The target was an actinomycete protein of the polyketide cyclase/dehydrase and lipid transport family, possibly just one domain of it. Its site combined greasy helical patches, an exposed strand edge and neighboring loops, and the binder was a 94-residue miniprotein. Every structure and binding effect described here was computed, and none was measured.

Target sequence: MADQSFAFRFDPRYRIAALPFGIWPSRCGVDVGADRLTARFGPWRLETALENVAEVTITGPYQFIKTAGAAHLSIADRGLTFATNGDRGVCLQFQTPVPGIEPTGRLRHPSLTVTVADCDALAAALREHLA

Starting binder sequence: DDDEERRELKREGRALFPEIRERMRGMSVRERFRFLARELNRALDAGDERRGAAYSMLLAEDQFKHGYAVVVEDPNDPDDLQMQPYPELIALFQ

This is the structural model for those sequences.
């Protein structure tokens, strides 16, 4: 059960790019529960234990073409990005890589970036669980 | 009404499909992805939401049909955006 939910902030251009993927405000969010984290991004989902979060940073800005629409994978480091705006996001580094983009779980990601509306509040909530 | 706006944009975007598909005739999957991504960016930079919706919908069609991930290699190259099949990515990272 999530204790806090963090909505995504949608830039108008990102809304258009995300249109066909089922990515809109009610289908997106980051839920921070007592011991679990869940990120929802339309048809994509990443879930892990809060204790698996090793680092939390605020990043940005991002280029539209590199982030808009579907979930994006960085080939250099397997990082996953759920982006709805190009201004700011929260980047989570994981101790153990986590499934996200690939449905059978064969691709695992050492990091996730999420463009929530209140990056400071999400970062603070996650940092309470860092060792 | 955001829901009605989304439905209208999808309807208007679909109306452009015959024209856009004709422009893509003979293109490979890689050529279509590069064309659609570039045209999407250009359309939205110009404020053309109807064309943006059309290009985005056609991009999504290829991704869902073929099980492709959108991949970024060079964060500083705006044209360095690809689609790659999941089995190839799994093999690469093993």
């Amino acid at each position: 059960m999530a204790d806090q939910s963090f909505a995504f902030r949608f830039d108008p251009r990102y809304r258009i790019a995300a249109l066909p993927f089922g990515i809109w405000p009610s289908r997106c969010g980051v839920d921070v529960g007592a011991d679990r984290l869940t990120a929802r991004f339309g048809p994509w989902r990443l879930e892990t234990a809060l204790e698996n979060v090793a680092e939390v940073t605020i990043t940005g800005p991002y280029q539209f073409i590199k982030t808009a629409g579907a979930a994006h994978l960085s080939i250099a480091d397997r990082g996953l990005t759920f982006a709805t705006n190009g201004d700011r996001g929260v980047c989570l580094q994981f101790q153990t890589p986590v499934p996200g983009i690939e449905p059978t779980g064969r691709l695992r990601h050492p990091s996730l970036t999420v463009t929530v509306a209140d990056c400071d509040a999400l970062a603070a909530a996650l940092r309470e669980h860092l060792a | 009404d955001d829901d009605e706006e989304r439905r209208e944009l999808k309807r208007e975007g679909r109306a452009l499909f015959p024209e856009i598909r004709e422009r893509m005739r003979g293109m490979s999957v890689r050529e279509r992805f590069r064309f659609l991504a570039r045209e999407l960016n250009r359309a939205l930079d110009a404020g053309d939401e109807r064309r943006g919706a059309a290009y985005s919908m056609l991009l999504a069609e290829d991704q869902f049909k073929h099980g492709y991930a959108v991949v970024v290699e060079d964060p500083n190259d705006p044209d360095d955006l690809q689609m790659q099949p999941y089995p190839e990515l799994i093999a690469l990272f093993q």

In the starting model, the binder's first three helices covered the target's Ile16, Leu19, Pro20, Phe21 and Phe64. A binder strand paired with the backbone of target Leu73 and Ile75, and the last helix lay against target Ile101, Glu102 and Leu107. Each candidate was made from the baseline, meaning the best design so far, and compared with it.

The first candidate, R6F/P75A, was likely a wash. Binder Arg6, in the first helix, had rested on target Leu19 and Trp24, close to the like charge of Arg15. Phenylalanine removed that charge and lay against Arg15 and Leu19, while the binder's loop residue Ala75 made a backbone hydrogen bond to target Lys66. These plausible gains brought no net benefit, and the starting design stayed the baseline.

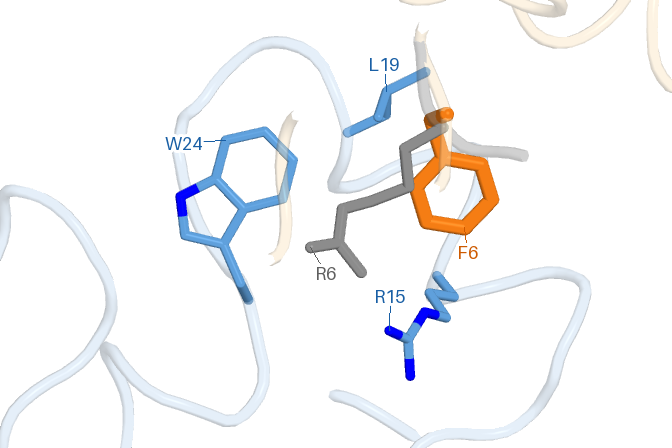
R6F with target Arg15, Leu19 and Trp24, the old side chain in gray, the new one in orange and target residues in blue. Throughout, dashed lines are the polar contacts of just the one model drawn; some don't hold up in repeat predictions, and the text doesn't count them.

Next came D80S, which appeared in the model to leave binding unaffected. Asp80, in a binder loop, had only grazed target Lys66, and serine made no lasting contact. The binder's Val72 and Asp74 also let go of that lysine, suggesting some slack in this region.

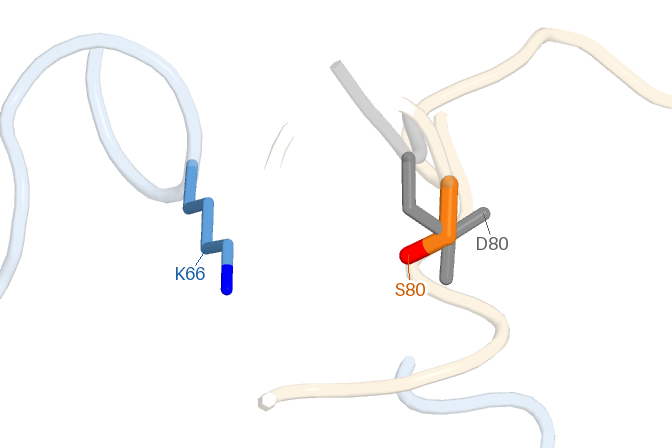
D80S with target Lys66.

Once Y86I was introduced, the predicted interaction persisted unaltered. Tyr86, in the binder's last helix, had hydrogen-bonded to the backbone of target Ile101 and leaned on Ile101 and Glu102. Isoleucine has no hydroxyl and kept only the Glu102 contact, so the hydrogen bond seemed dispensable.

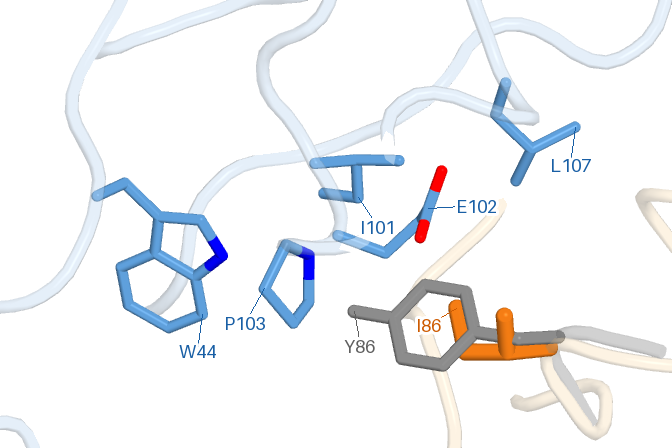
Y86I with target Trp44, Ile101, Glu102, Pro103 and Leu107.

With I90F, the computed stability of the complex was unchanged. Ile90, a turn further along that helix, had nestled against target Glu102, Arg106 and Leu107. The larger phenylalanine found no stable partner, and the binder shifted, bringing its Asp2 into hydrogen bonds with target Trp24. Those may have offset the loss.

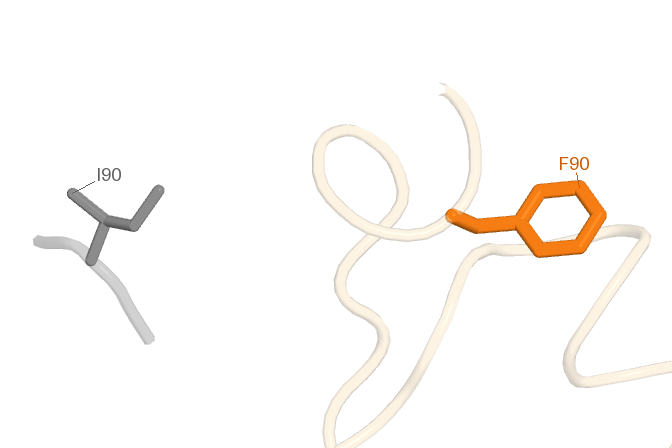
I90F, with the old binder laid onto the new pose and no target residue close enough to be drawn.

For Y86I/I90V, predicted binding held. Binder Ile86 only skimmed the target, while the shorter Val90 kept target Arg106 and Leu107 but lost Glu102. The last helix apparently tolerated smaller hydrophobic side chains at both positions.

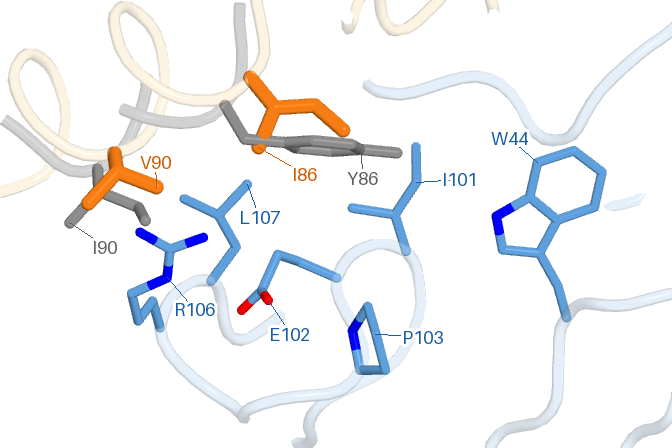
Y86I/I90V with target Ile101, Glu102, Arg106 and Leu107.

The modeled outcome of D74E/Y86Q for engagement of the target was no change. The binder's loop lost the backbone hydrogen bond from position 74 to target Lys66, and Gln86 gave up the tyrosine's contacts, merely brushing target Leu73. The pose moved, again bringing binder Asp2 to target Trp24. None of the candidates so far had replaced the starting design.

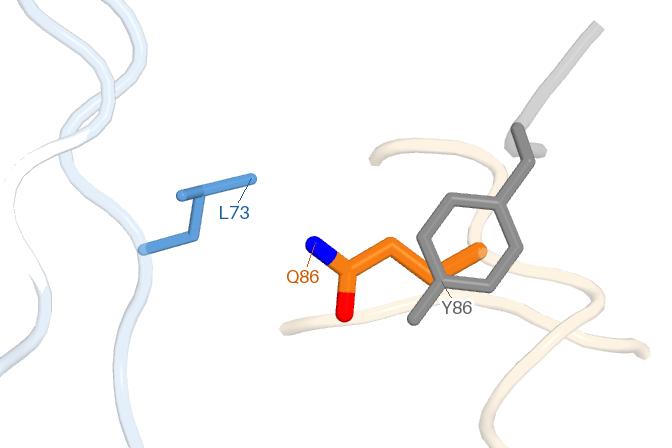
Y86Q with target Leu73, the old binder laid onto the new pose.

N41A was likely an improvement. Asn41, in the binder's second helix, had sat against the target's Phe64, and alanine did the same. Since the partner was unchanged, the explanation is an inference: a methyl group suits an aromatic face without the cost of taking a polar amide out of water, and alanine also favors a helix. This candidate became the baseline.

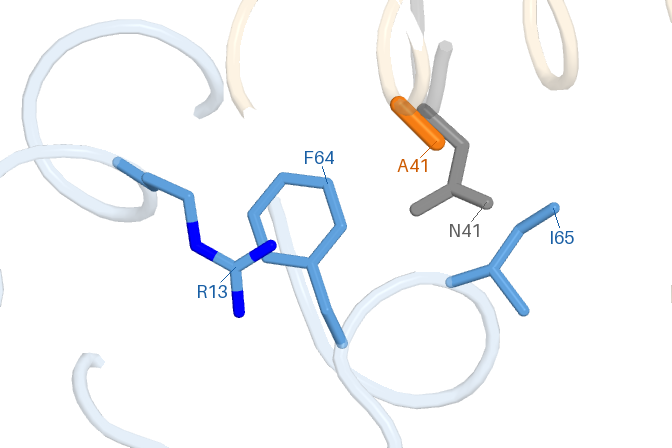
N41A with target Arg13, Phe64 and Ile65.

The neighboring mutation L40F appeared in the model to impair binding severely. Binder Leu40 had just reached target Ala17, whereas phenylalanine pressed against target Ile16, Ala17 and Phe64. Meanwhile binder Ala41 lost target Phe64, Ser56 lost its packing against Ala17, and Leu9 lost Leu19. The ring probably wedged apart surfaces that already fitted, so touching more of the target did not help.

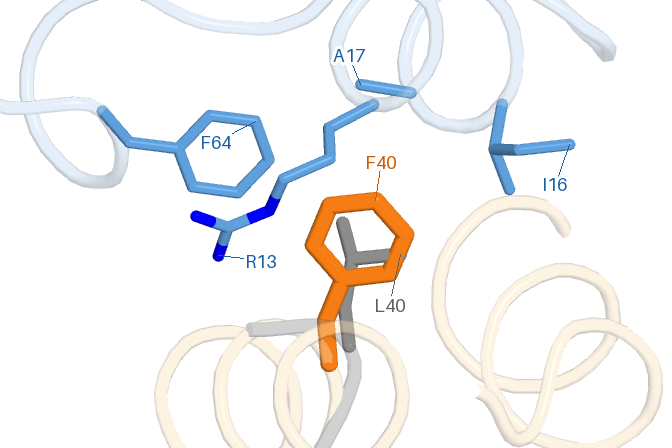
L40F with target Arg13, Ile16, Ala17 and Phe64.

After F64R was introduced, the computed interaction stayed as it was. The binder's own Phe64, in its third helix, had lain against target Phe21. Arginine instead hydrogen-bonded to the backbone of target Pro20, perhaps trading an aromatic contact for a polar one of similar worth. A salt bridge that the baseline made from binder Asp80 to target Lys66 also disappeared.

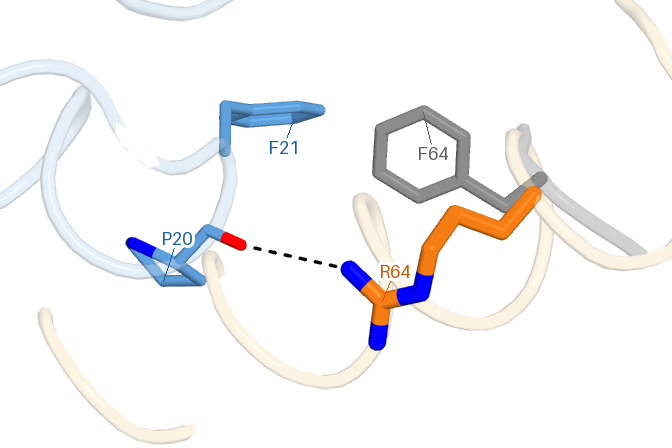
F64R with target Pro20 and Phe21.

L59F/I90L was predicted to destabilize the complex. Binder Leu90 kept all of isoleucine's partners, target Glu102, Arg106 and Leu107. Position 59, in the binder's third helix, went from no regular contact to a faint one with target Phe21, while binder Leu9 and Asp80 lost their partners. The ring may have disturbed the binder's own packing, though the paired mutations left the cause uncertain.

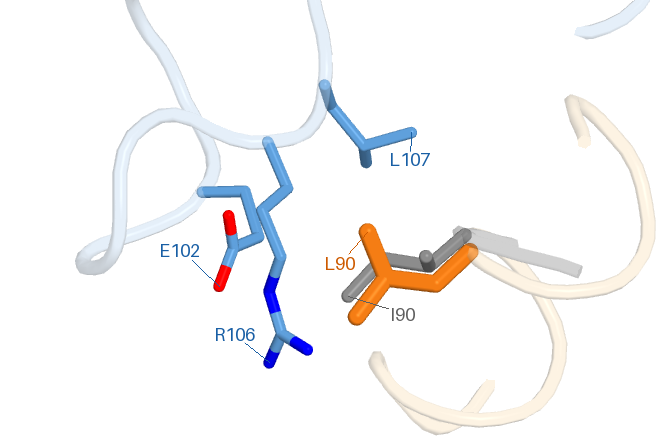
I90L with target Glu102, Arg106 and Leu107.

In the case of R6W, modeled binding held. Binder Trp6 kept target Leu19 and exchanged Trp24 for Pro20. However, binder Leu9 and Lys10 came away from Leu19, and the salt bridge from binder Glu5 to target Arg15 was lost. The large ring seemed to replace its neighbors' contributions without adding to them.

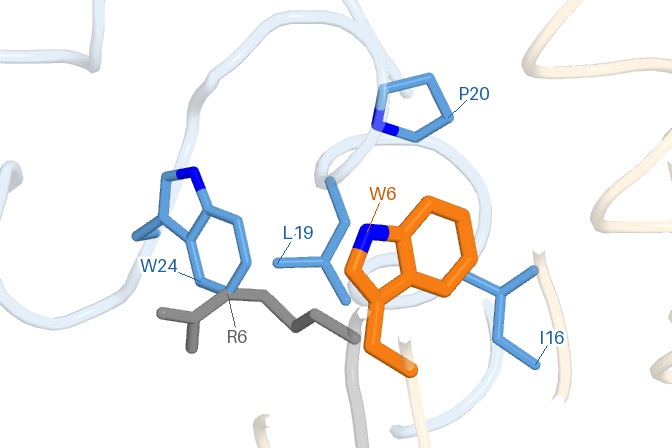
R6W with target Ile16, Leu19, Pro20 and Trp24.

The computed outcome of V71I was no change in engagement. Val71, on the binder's pairing strand, had rested against target Ile75, whereas isoleucine only glanced off target Leu73. Binder Val72 lost its backbone bond to Ile75, and the adjoining loop rearranged its hold on target Lys66. Both branched side chains suit a strand, which may explain the tolerance.

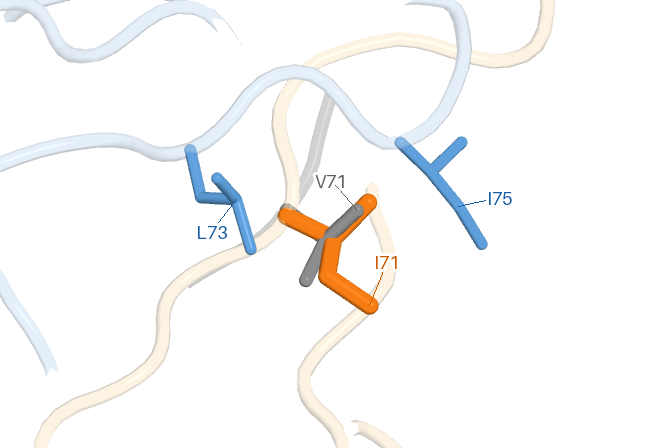
V71I with target Leu73 and Ile75.

G52A/L59F was likely a setback. In the binder's third helix, Ala52 was as marginal to target Ile16 as glycine had been, and Phe59 had no consistent target contact. Binder Ser56 stopped packing against target Ala17, and the Asp80 salt bridge broke. L59F had now appeared in two candidates with weaker predicted binding, which cast suspicion on it, although it was never tried alone.

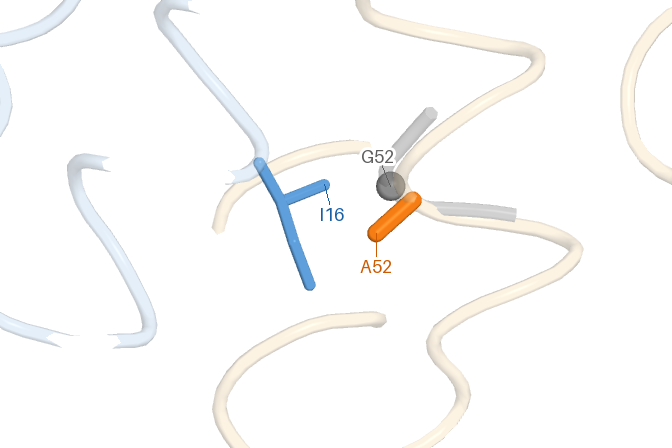
G52A with target Ile16.

What was modeled next was E73D/M83A, and it appeared to enhance binding. Binder Asp73, just past the pairing strand, touched target Ile75 as glutamate had, and position 83, on the second strand, stayed clear of the target. The gains came elsewhere: binder Leu9 reached target Ile16, and the binder's Phe64 reached target Pro43 and Trp44. Binder Val71 lost target Ile75, and Tyr86 lost its packing against Ile101. The shorter side chains may have let the binder settle differently, but neither could be credited alone. This became the baseline, with N41A retained.

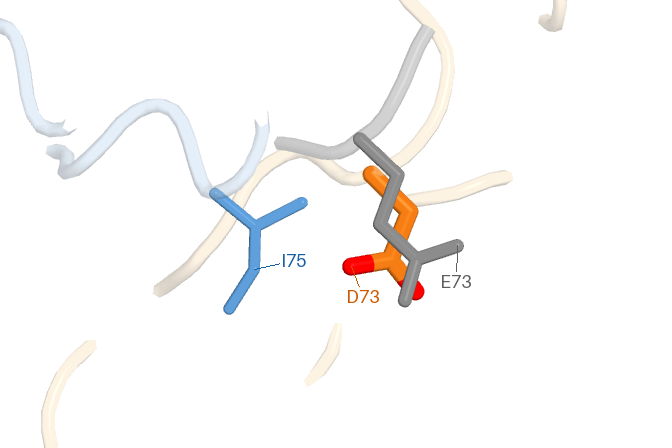
E73D with target Ile75.

Once D45E/Y86A was introduced, the predicted interaction weakened. Asp45, in the binder's second helix, had formed a salt bridge with target Arg13, which the longer glutamate failed to keep despite having the same charge. Binder Ala86 lost the tyrosine's hold on target Ile101, Glu102 and Pro103. Earlier tolerance at position 86 hinted that the salt bridge mattered, but alanine removed more side chain than isoleucine or glutamine had, so either mutation could have been responsible.

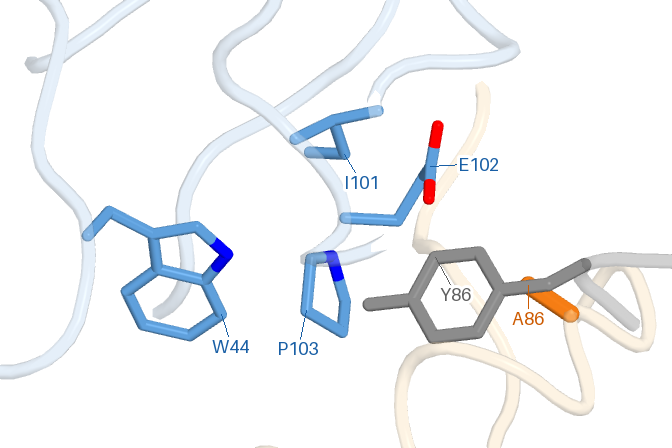
Y86A with target Trp44, Ile101, Glu102 and Pro103.

L40D left the modeled complex about as stable as before. Like leucine, binder Asp40 made only slight contact with target Ala17. Binder Ser56 lost its hydrogen bond to that residue, while Leu44 moved against it. Set beside L40F, this suggested that position 40 was more sensitive to bulk than to charge.

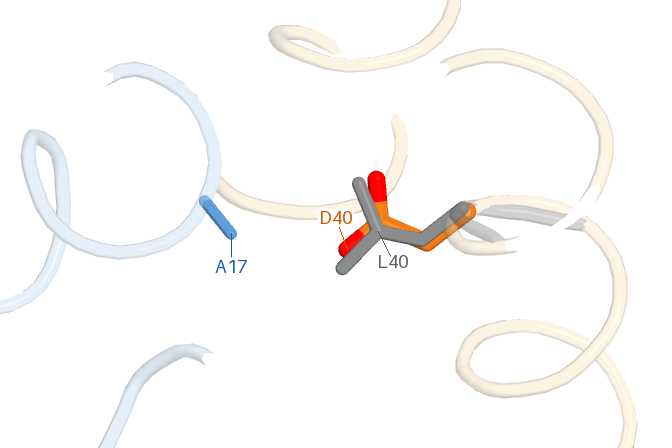
L40D with target Ala17.

With E5Q/F64L, predicted binding worsened sharply. Neutral Gln5 lost the binder's salt bridge to target Arg15, and binder Leu64 lost the ring's contacts with target Phe21, Pro43 and Trp44. That bridge had vanished harmlessly with R6W, so position 64 was the likelier cause, though it was not isolated. Leucine perhaps offered neither phenylalanine's broad surface nor the hydrogen bond arginine had found on the earlier baseline.

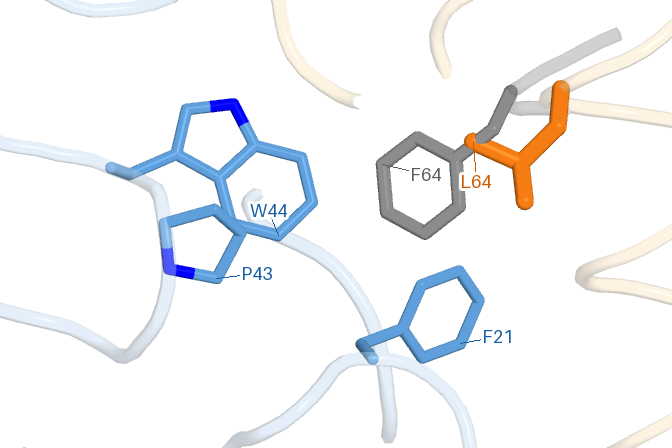
F64L with target Phe21, Pro43 and Trp44.

The expected outcome of S56F/D73Y for engagement of the target was a large loss. Ser56, in the binder's third helix, had fitted against target Ala17 and Pro20 and hydrogen-bonded to the Ala17 backbone. Phenylalanine kept those neighbors without the bond, while binder Tyr73 still touched target Ile75. Binder Ala41 and Leu44 came away from target Phe64 and Arg13, respectively. Because L40D had shed the same hydrogen bond without penalty, crowding at position 56 seemed the better explanation, although the tyrosine may have contributed.

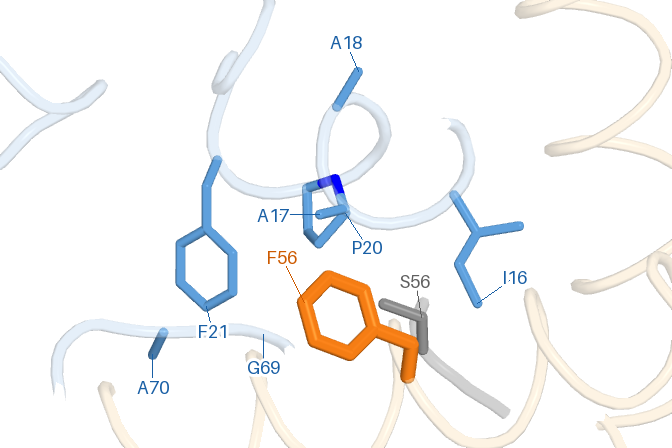
S56F with target Ile16, Ala17, Pro20 and Phe21.

E49R/D73S was likely a setback. Glu49, in the binder's third helix, had lain along target Ile16, which arginine scarcely reached, while binder Ser73 kept target Ile75. The binder's Glu5, Leu9 and Gln63 also lost contacts along the same target helix. A positive charge may be unwelcome near target Arg13 and Arg15, but the two mutations were not separated. The baseline stood.

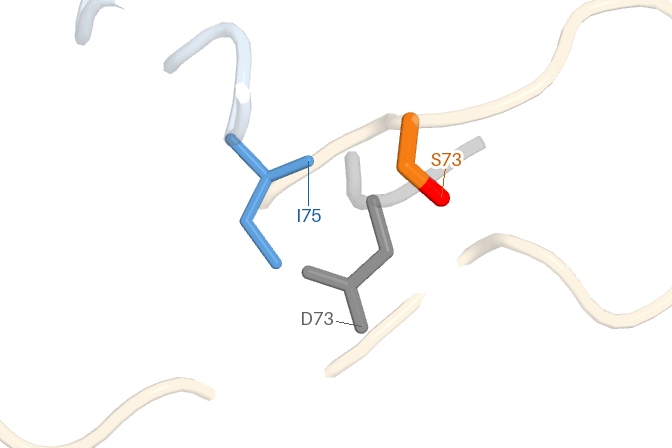
D73S with target Ile75.

The best design overall therefore carried N41A/E73D/M83A. Its modeled interface was confident, and it was predicted to bind far better than the starting design.

Final binder sequence: DDDEERRELKREGRALFPEIRERMRGMSVRERFRFLARELARALDAGDERRGAAYSMLLAEDQFKHGYAVVVDDPNDPDDLQAQPYPELIALFQ

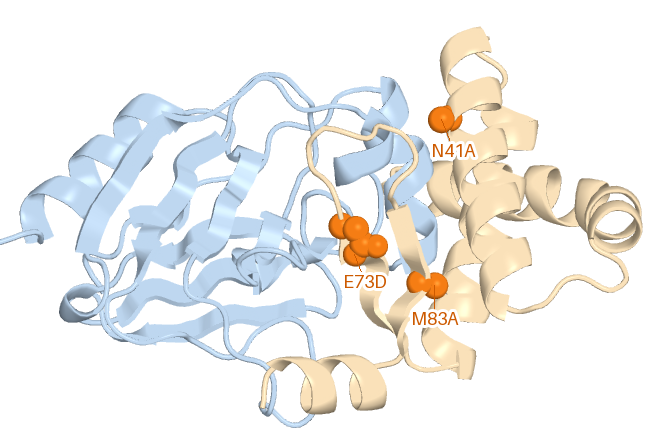
The whole final complex, with the target in pale blue, the binder in pale orange and the side chains that differ from the start as orange spheres.

The predictions favored a close, uncrowded fit over the target's greasy helical patches. Alanine at binder position 41, against target Phe64 and Ile65, was the only improvement traced to a single mutation. Around it, binder Leu44 covered target Ile16 and Phe64, small Ser56 and Ala60 sat against target Pro20, and the binder's Phe64 spanned target Phe21, Pro43 and Trp44. The models also favored keeping binder Asp45 opposite target Arg13 and Glu49 beside Ile16, though that evidence came from paired mutations.

Binder Val70 and Val72 supplied the backbone pairing with target Leu73 and Ile75, and Asp73 and Ala83 were favored as a pair. Hydrophobic Leu89, Ile90, Leu92 and Phe93 in the last helix covered target Leu73, Ile75 and Leu107. Binder positions 6, 71, 80, 86 and 90 accepted substitutions without predicted gain. What the predictions discouraged most clearly was an aromatic ring at position 40 and, less certainly, rings at 56 and 59 or leucine at 64.